The target is glutathione S-transferase F6 from Magnoliopsida.

Target sequence: MAGIKVFGHPASTATRRVLIALHEKNVDFEFVHVELKDGEHKKEPFILRNPFGKVPAFEDGDFKIFESRAITQYIAHEFSDKGNNLLSTGKDMAIIAMGIEIESHEFDPVGSKLVWEQVLKPLYGMTTDKTVVEEEEAKLAKVLDVYEHRLGESKYLASDHFTLVDLHTIPVIQYLLGTPTKKLFDERPHVSAWVADITSRPSAQKVL

Starting minibinder sequence: SDITLKEAAAKLKEAKANPGPVESEIKLHNGAVKAVLKYNANPDDYSDEDKKTKAEVKKLIFEIFGVQ

Structure prediction before any mutation:
């Protein structure tokens, strides 16, 4: 109908990142469930949409793209006339781009390992590796110290308004708030207030 | 508010039979996962019936939302 399709999975943090962006921009979409337990994401026809065999994938008519953070940037630019602004211009957009890279390279790998160890492993009957949790929590604490300092200077990570940088953290944070790792967010005043703010957004609430 | 293991089992059975919008599926997934993790944190607070329900909830989560 609107020509927007998201190929994804409800449990995927990367899929949820795209869904939050669509809700922030008030963009209607069709959701196409990719069956992960049967390996559909690793074979044709899905690998024609993403050769790396990962969800999500995205369509806007005949325009096709994958990588959740590229998809959210497309959404924010293409639908700039709708919903909430997620971007900036000039030098301020360079700050957003830097924040996206920091989140992708410093926050997400550590956060995702903690989600795997503390949420998914127990769910699938596997044992949490406490050593990995300790190591990754130490790394996360360093990332959150950087965020704490930045959030003392700015209401959001990249700007005085909510941007893609904040948005990209939400799905991993939501999982971690249900684990003992929550303490790392709670004990940092600016991070704590920021987490409460970004997770209270109607768009984030759609994927809680 | 948090759902119980019994509520999670019932909702998961309904969702398996009648899939809803992705947002509803996400909310159910998160609530059910949270109920299982809550059990695992303090299993002595739960009955033997709750233990069986927890196992059923985990099976249903995998059947509906499992990852390979």
């Amino acid at each position: 109908m609107a020509g927007i399709k998201v190929f994804g999975h409800p449990a995927s943090t990367a899929t949820r990142r795209v869904l939050i962006a669509l809700h922030e921009k008030n963009v209607d979409f069709e959701f196409v469930h990719v069956e992960l337990k049967d390996g559909e994401h690793k074979k044709e026809p899905f690998i024609l949409r993403n050769p790396f065999g990962k969800v999500p994938a995205f369509e806007d008519g005949d325009f096709k793209i994958f990588e959740s953070r590229a998809i959210t940037q497309y959404i924010a630019h293409e639908f700039s006339d709708k919903g909430n602004n997620l971007l900036s211009t000039g030098k301020d957009m360079a700050i957003i781009a830097m924040g996206i890279e920091i989140e992708s390279h410093e926050f997400d790998p550590v956060g995702s390992k903690l989600v795997w160890e503390q949420v998914l492993k127990p769910l699938y009957g596997m044992t949490t590796d406490k050593t990995v949790v300790e190591e990754e929590e130490a790394k996360l604490a360093k990332v959150l110290d950087v965020y704490e300092h930045r959030l003392g200077e700015s209401k959001y990570l990249a700007s005085d308004h909510f941007t893609l940088v904040d948005l990209h953290t939400i799905p991993v944070i939501q999982y971690l708030l249900g684990t003992p790792t929550k303490k790392l967010f709670d004990e940092r005043p600016h991070v704590s207030a920021w987490v409460a703010d970004i997770t209270s957004r109607p768009s984030a609430q759609k994927v809680l | 508010s948090d759902i119980t293991l019994k509520e999670a089992a019932a909702k998961l059975k309904e969702a398996k039979a009648n899939p809803g919008p992705v947002e509803s599926e996400i909310k159910l997934h998160n609530g059910a996962v949270k109920a299982v993790l809550k059990y695992n944190a303090n299993p002595d607070d739960y009955s033997d019936e709750d233990k069986k329900t927890k196992a059923e909830v985990k099976k249903l989560i995998f059947e509906i939302f499992g990852v390979q």

All structures and binding effects here are computed predictions that only experiments could confirm.

What would you expect if we changed the binder's Lys58 to Gln? Expect stronger binding, going by the prediction. In helix 3, lysine rests against the target's Leu123. Glutamine keeps that contact and adds a hydrogen bond to the backbone of neighbouring Pro122, which plausibly outweighs a lost contact between binder Leu37 and target Val119. This variant becomes our working design.

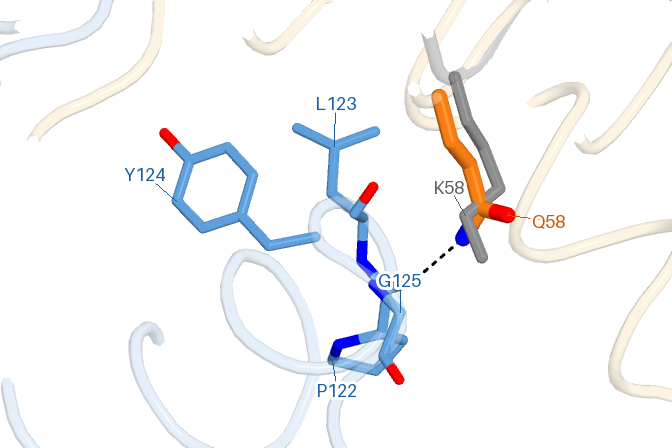
Lys58 to Gln, with the old side chain gray, the new one orange, and target residues Pro122, Leu123, Tyr124 and Gly125 blue. Throughout, dashed lines are the polar contacts of just the one model drawn; the text counts only contacts that most of the models share.

Is His29 to Arg, in the binder's helix 2, a gain or a loss? A large predicted loss. Histidine fits against the target's Ala11 and Tyr175 and hydrogen-bonds to its Arg16. The variant cannot be placed reliably on the target, so we can only infer that a long, positive side chain is unwelcome beside Arg16. We keep histidine.

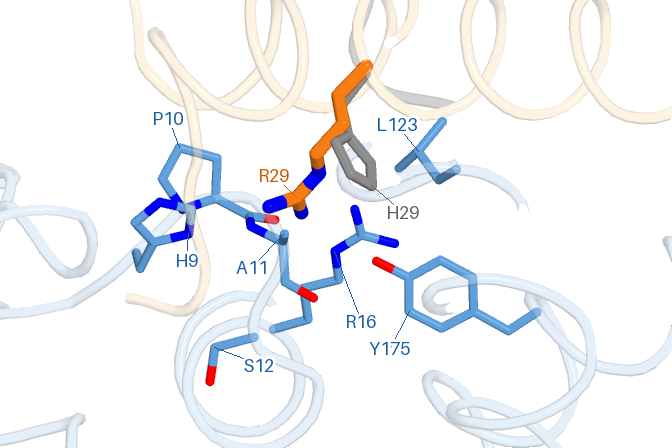
His29 to Arg, overlaid on the earlier design's pose, near target Ala11, Arg16 and Tyr175.

Do Ile26 to Leu, Glu63 to Arg and Gln68 to Ala together reduce binding? Yes, predicted binding falls, and we drop all three. Leucine retains isoleucine's contacts with target Pro10, Arg16 and Val207, and position 63 stays peripheral, but alanine gives up the tail's hold on target Lys37 and Asp38. Binder Glu23 also loses its hydrogen bond to target His23. We cannot blame any one substitution.

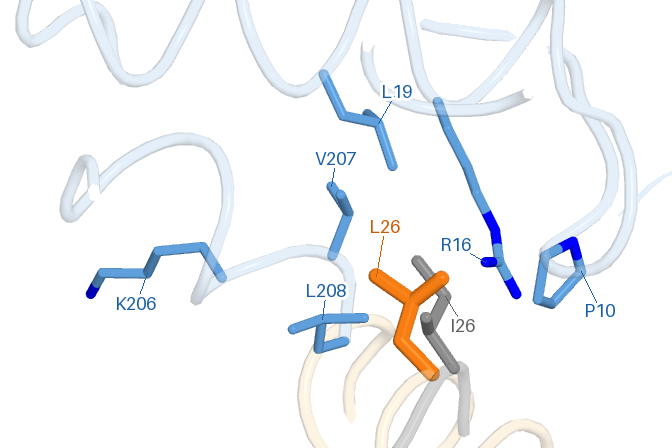
Ile26 to Leu, among target residues including Pro10, Arg16 and Val207.

Is it true that the Asn40 to Ser variant binds more poorly than the working design? No, computed binding is comparable. Either small polar residue in helix 2 only grazes the target's Pro122, so little seems to be at stake. Asn40 stays.

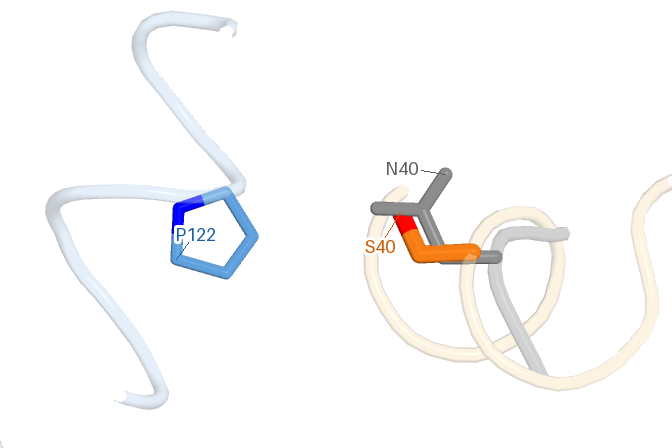
Asn40 to Ser, beside target Pro122.

What should happen if we change Ile64 to Val in helix 3? Expect roughly unchanged binding. Isoleucine merely brushes the target's His9, His33 and Glu35, and the shorter valine brushes just His33. Binder Val67 picks up contacts with target His9 and Tyr124 without evident benefit, so we retain Ile64.

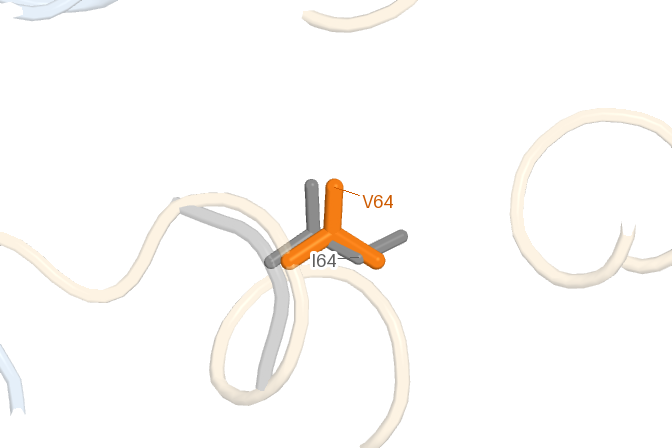
Ile64 to Val, with no target residue near enough to draw.

Would you call Gln68 to Ser a gain or a loss? The prediction is a wash. At the binder's tail, glutamine hydrogen-bonds to the backbone of target Lys37. Serine bonds to the backbone of target Leu36 instead, while still touching Lys37. One bond apparently replaces the other, and the working design stands.

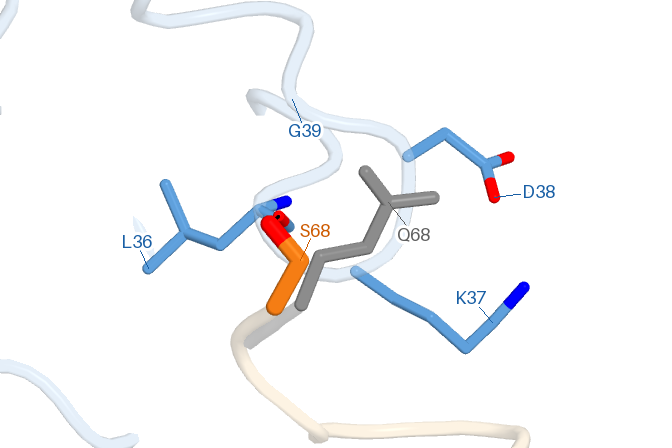
Gln68 to Ser, alongside target Leu36, Lys37, Asp38 and Gly39.

Does pairing Ala32 to Ile with Val33 to Ala reduce binding? No, it increases predicted binding, and both helix 2 substitutions go forward. Ile32 just reaches the target's Leu123, while Ala33 keeps valine's contact with Leu123 but loses target Val119. Elsewhere, binder His29 now meets Leu123, and the backbone of binder Phe65 hydrogen-bonds to target Tyr124. Perhaps less bulk at 33 lets the binder settle better, though the pair does not separate the two effects.

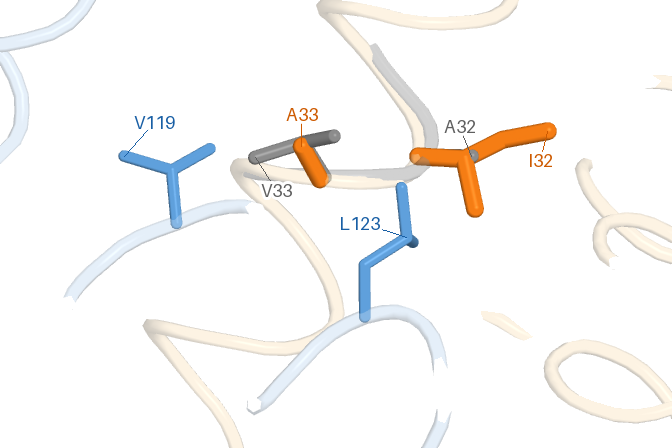
Val33 to Ala and Ala32 to Ile, near target Val119 and Leu123.

Suppose a colleague says that Ile32 to Ala, Asp44 to Gly and Ile61 to Ala will together weaken binding: should we agree? No, modelled binding is stronger, and this becomes the working design. Position 32 remains marginal, and loop position 44 makes no lasting target contact. In helix 3, Ala61 still lies against target Leu123. Binder His29 gains a hydrogen bond to target Tyr124, and binder Val36 reaches target Pro122. Trimming beside Leu123 may again help, but so might glycine's flexibility in the loop.

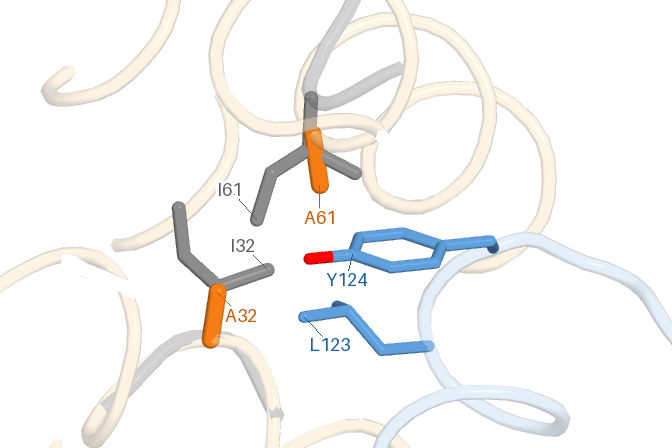
Ile61 to Ala and Ile32 to Ala, near target Leu123 and Tyr124.

What would you expect from Val22 to Leu with Ile26 to His? Expect weaker binding. Both sit where helix 2 covers a largely hydrophobic patch. Leucine loses valine's contact with target Phe29, histidine loses isoleucine's contact with target Arg16, and the binder's hydrogen bonds to target His23 and Tyr124 disappear. The patch may prefer the original shapes, both branched near the backbone, and we keep them.

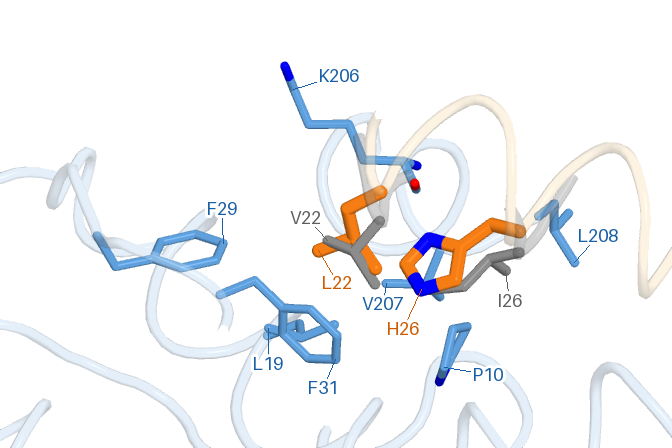
Ile26 to His and Val22 to Leu, near target Pro10, Leu19, Phe29, Phe31 and Val207.

Is Phe65 to Tyr a gain or a loss, in your view? Seemingly neither, as computed. Both helix 3 rings lie against the target's His9 and Pro10, with the same backbone hydrogen bonds to its His9 and Tyr124. The added hydroxyl finds no new partner, and Phe65 remains.

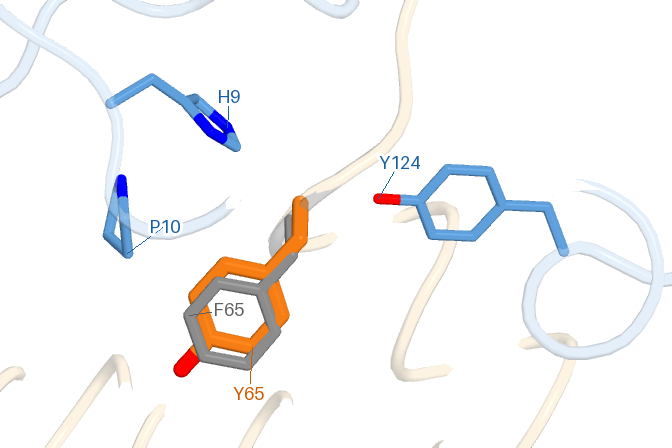
Phe65 to Tyr, with target His9, Pro10 and Tyr124.

Do Glu23 to Asp and Leu37 to Asp reduce binding? Yes, predicted binding drops sharply, so neither is kept. Early in helix 2, the shorter Asp23 loses the hydrogen bond to target His23. Farther along, Asp37 abandons leucine's contacts with target Val119 and Pro122 and only skims Gly178. Binder Asn30 also loses its bond to the backbone of target Val207. Replacing a hydrophobic contact with a charge is a likely cost, though this pair cannot prove it.

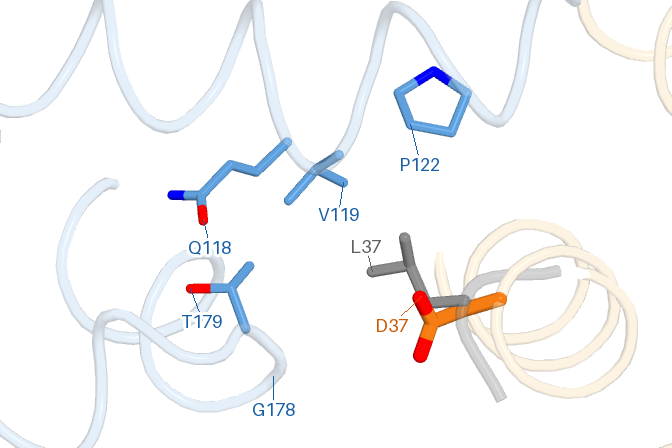
Leu37 to Asp, near target Val119, Pro122 and Gly178.

Is it true that combining Glu23 to Pro, Ala33 to Val and Phe62 to Tyr gives poorer binding than the working design? Yes, that is the prediction, and we set the variant aside. Proline loses glutamate's contacts with target His23 and Lys206 and may disturb the helix. Val33 regains target Val119, but binder His29 loses its bond to target Tyr124. In helix 3, Tyr62 touches target Lys37 and Tyr124 just as phenylalanine does, making it the least obvious suspect.

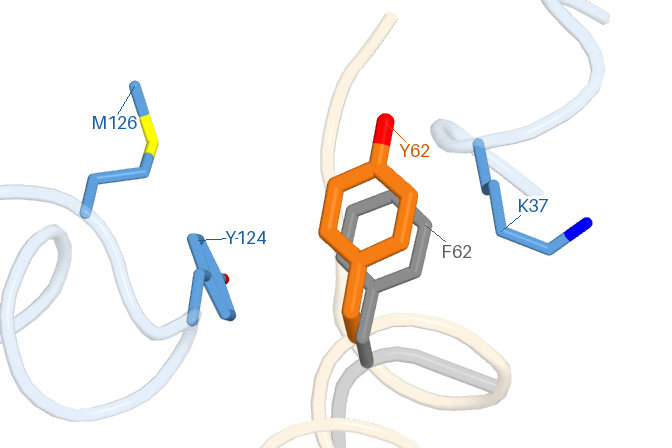
Phe62 to Tyr, with target Lys37, Tyr124 and Met126.

What would you expect from Ala33 to Val, Leu37 to Phe and Ala61 to Ile together? Expect much weaker binding. Each larger residue keeps its target partners: Leu123 for positions 33 and 61, Val119 and Pro122 for position 37. Yet binder His29 loses target Leu123 and Tyr124, and binder Val36 loses Pro122. The combined bulk may prop the helices away from this ridge. We keep the smaller residues.

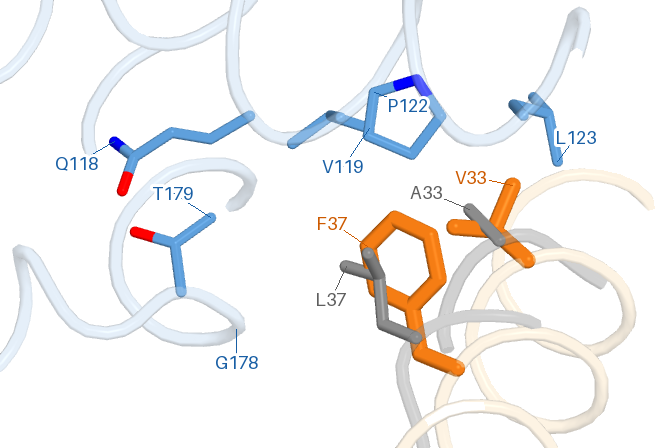
Leu37 to Phe and Ala33 to Val, near target Val119, Pro122 and Leu123.

Is Glu23 to Asp on its own a gain or a loss? Neither, by the prediction. Aspartate gives up the hydrogen bond to target His23 and keeps only faint contact with His23 and Lys206, so that bond appears dispensable. This points to Leu37 to Asp as the main cause of the earlier pair's large loss. We stay with Glu23.

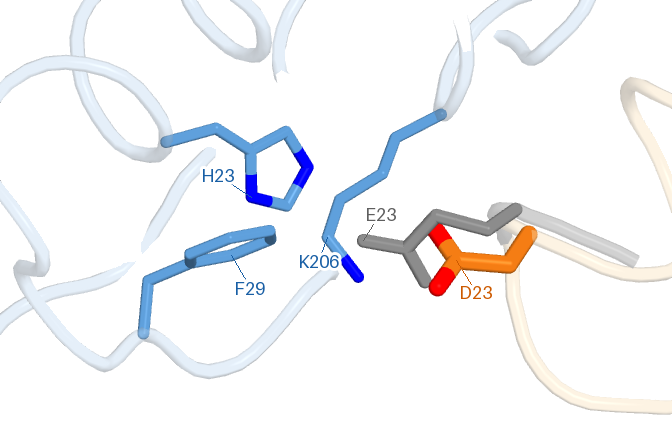
Glu23 to Asp, with target His23, Phe29 and Lys206.

Do Ile26 to Phe, Ala33 to Val and Gly66 to Lys reduce binding? Yes, modelled binding falls a long way, and none goes forward. Phe26 reaches target Leu19 and Phe31 but leaves Arg16, while binder Val22 loses Leu19, which suggests crowding. Val33 again adds target Val119. In the tail, Lys66 touches target Tyr124 but lacks glycine's backbone-to-backbone hydrogen bond with target Lys37, perhaps because that bond needs glycine's flexibility. Any of the three could contribute.

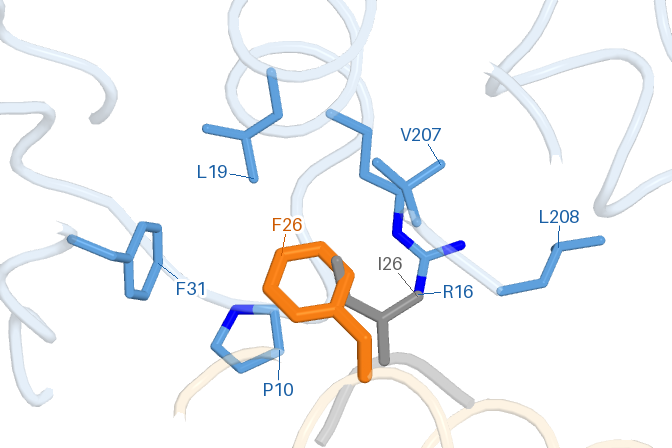
Ile26 to Phe, near target Pro10, Arg16, Leu19, Phe31 and Val207.

Would you agree with a colleague who thinks the binder's Leu37 to Lys weakens binding? Yes, the prediction sides with your colleague, and leucine stays. Lysine makes a new hydrogen bond to the backbone of target Gly178 but leaves target Val119 and Pro122, and binder Val36 loses Pro122 too. The polar bond apparently does not repay the lost hydrophobic contact.

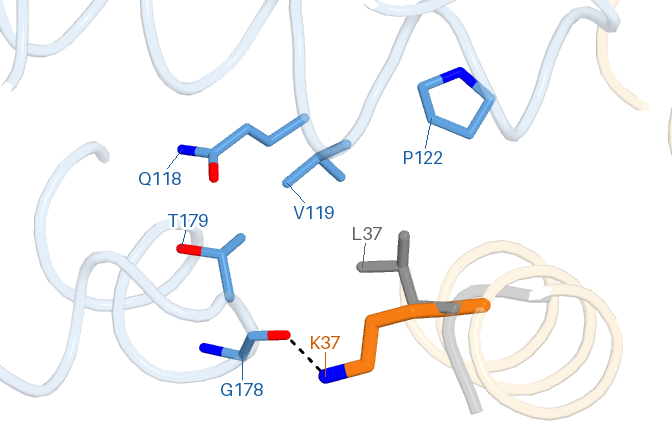
Leu37 to Lys, near target Val119, Pro122 and Gly178.

The best design overall is therefore the working design carrying Val33 to Ala, Asp44 to Gly, Lys58 to Gln and Ile61 to Ala. It is predicted to bind far better than the start, with a confidently modelled interface.

Its sequence is: SDITLKEAAAKLKEAKANPGPVESEIKLHNGAAKAVLKYNANPGDYSDEDKKTKAEVQKLAFEIFGVQ

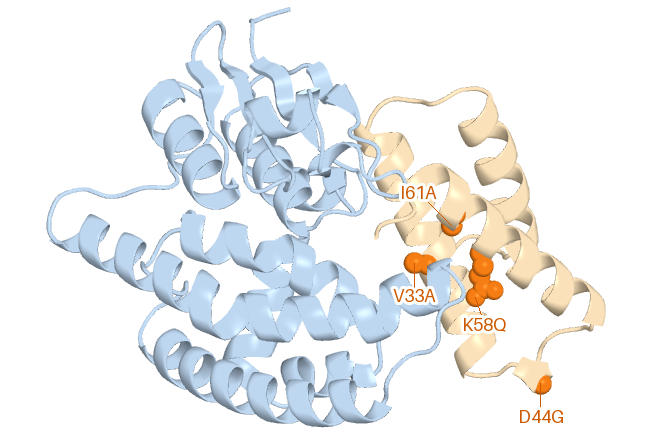
The whole final complex, with the target pale blue, the binder pale orange, and side chains that differ from the start as orange spheres.

So what does this target want from a binder? Along helix 2, the predictions favor compact hydrophobic residues, Val22 and Ile26, over the patch around target Pro10. They favor His29 and Asn30 as hydrogen-bonding partners for target Arg16, although Asn30 is never varied here. Around the target's Val119, Pro122 and Leu123, they favor close, modestly sized hydrophobic contacts from binder Ala33, Val36, Leu37 and Ala61, with Gln58 bonding to the target's backbone. Of the retained substitutions, only Gln58 shows its benefit alone. The binder's aromatic Phe62 and Phe65 and its flexible Gly66 complete the interface around target His9, Lys37 and Tyr124.

The predictions tolerate conservative substitutions at binder positions 23, 40, 64, 65 and 68. They disfavor arginine at 29 and a charge at 37 and, on the evidence of combined substitutions, reshaping positions 22 and 26, replacing Gly66 or adding bulk around the target's Leu123.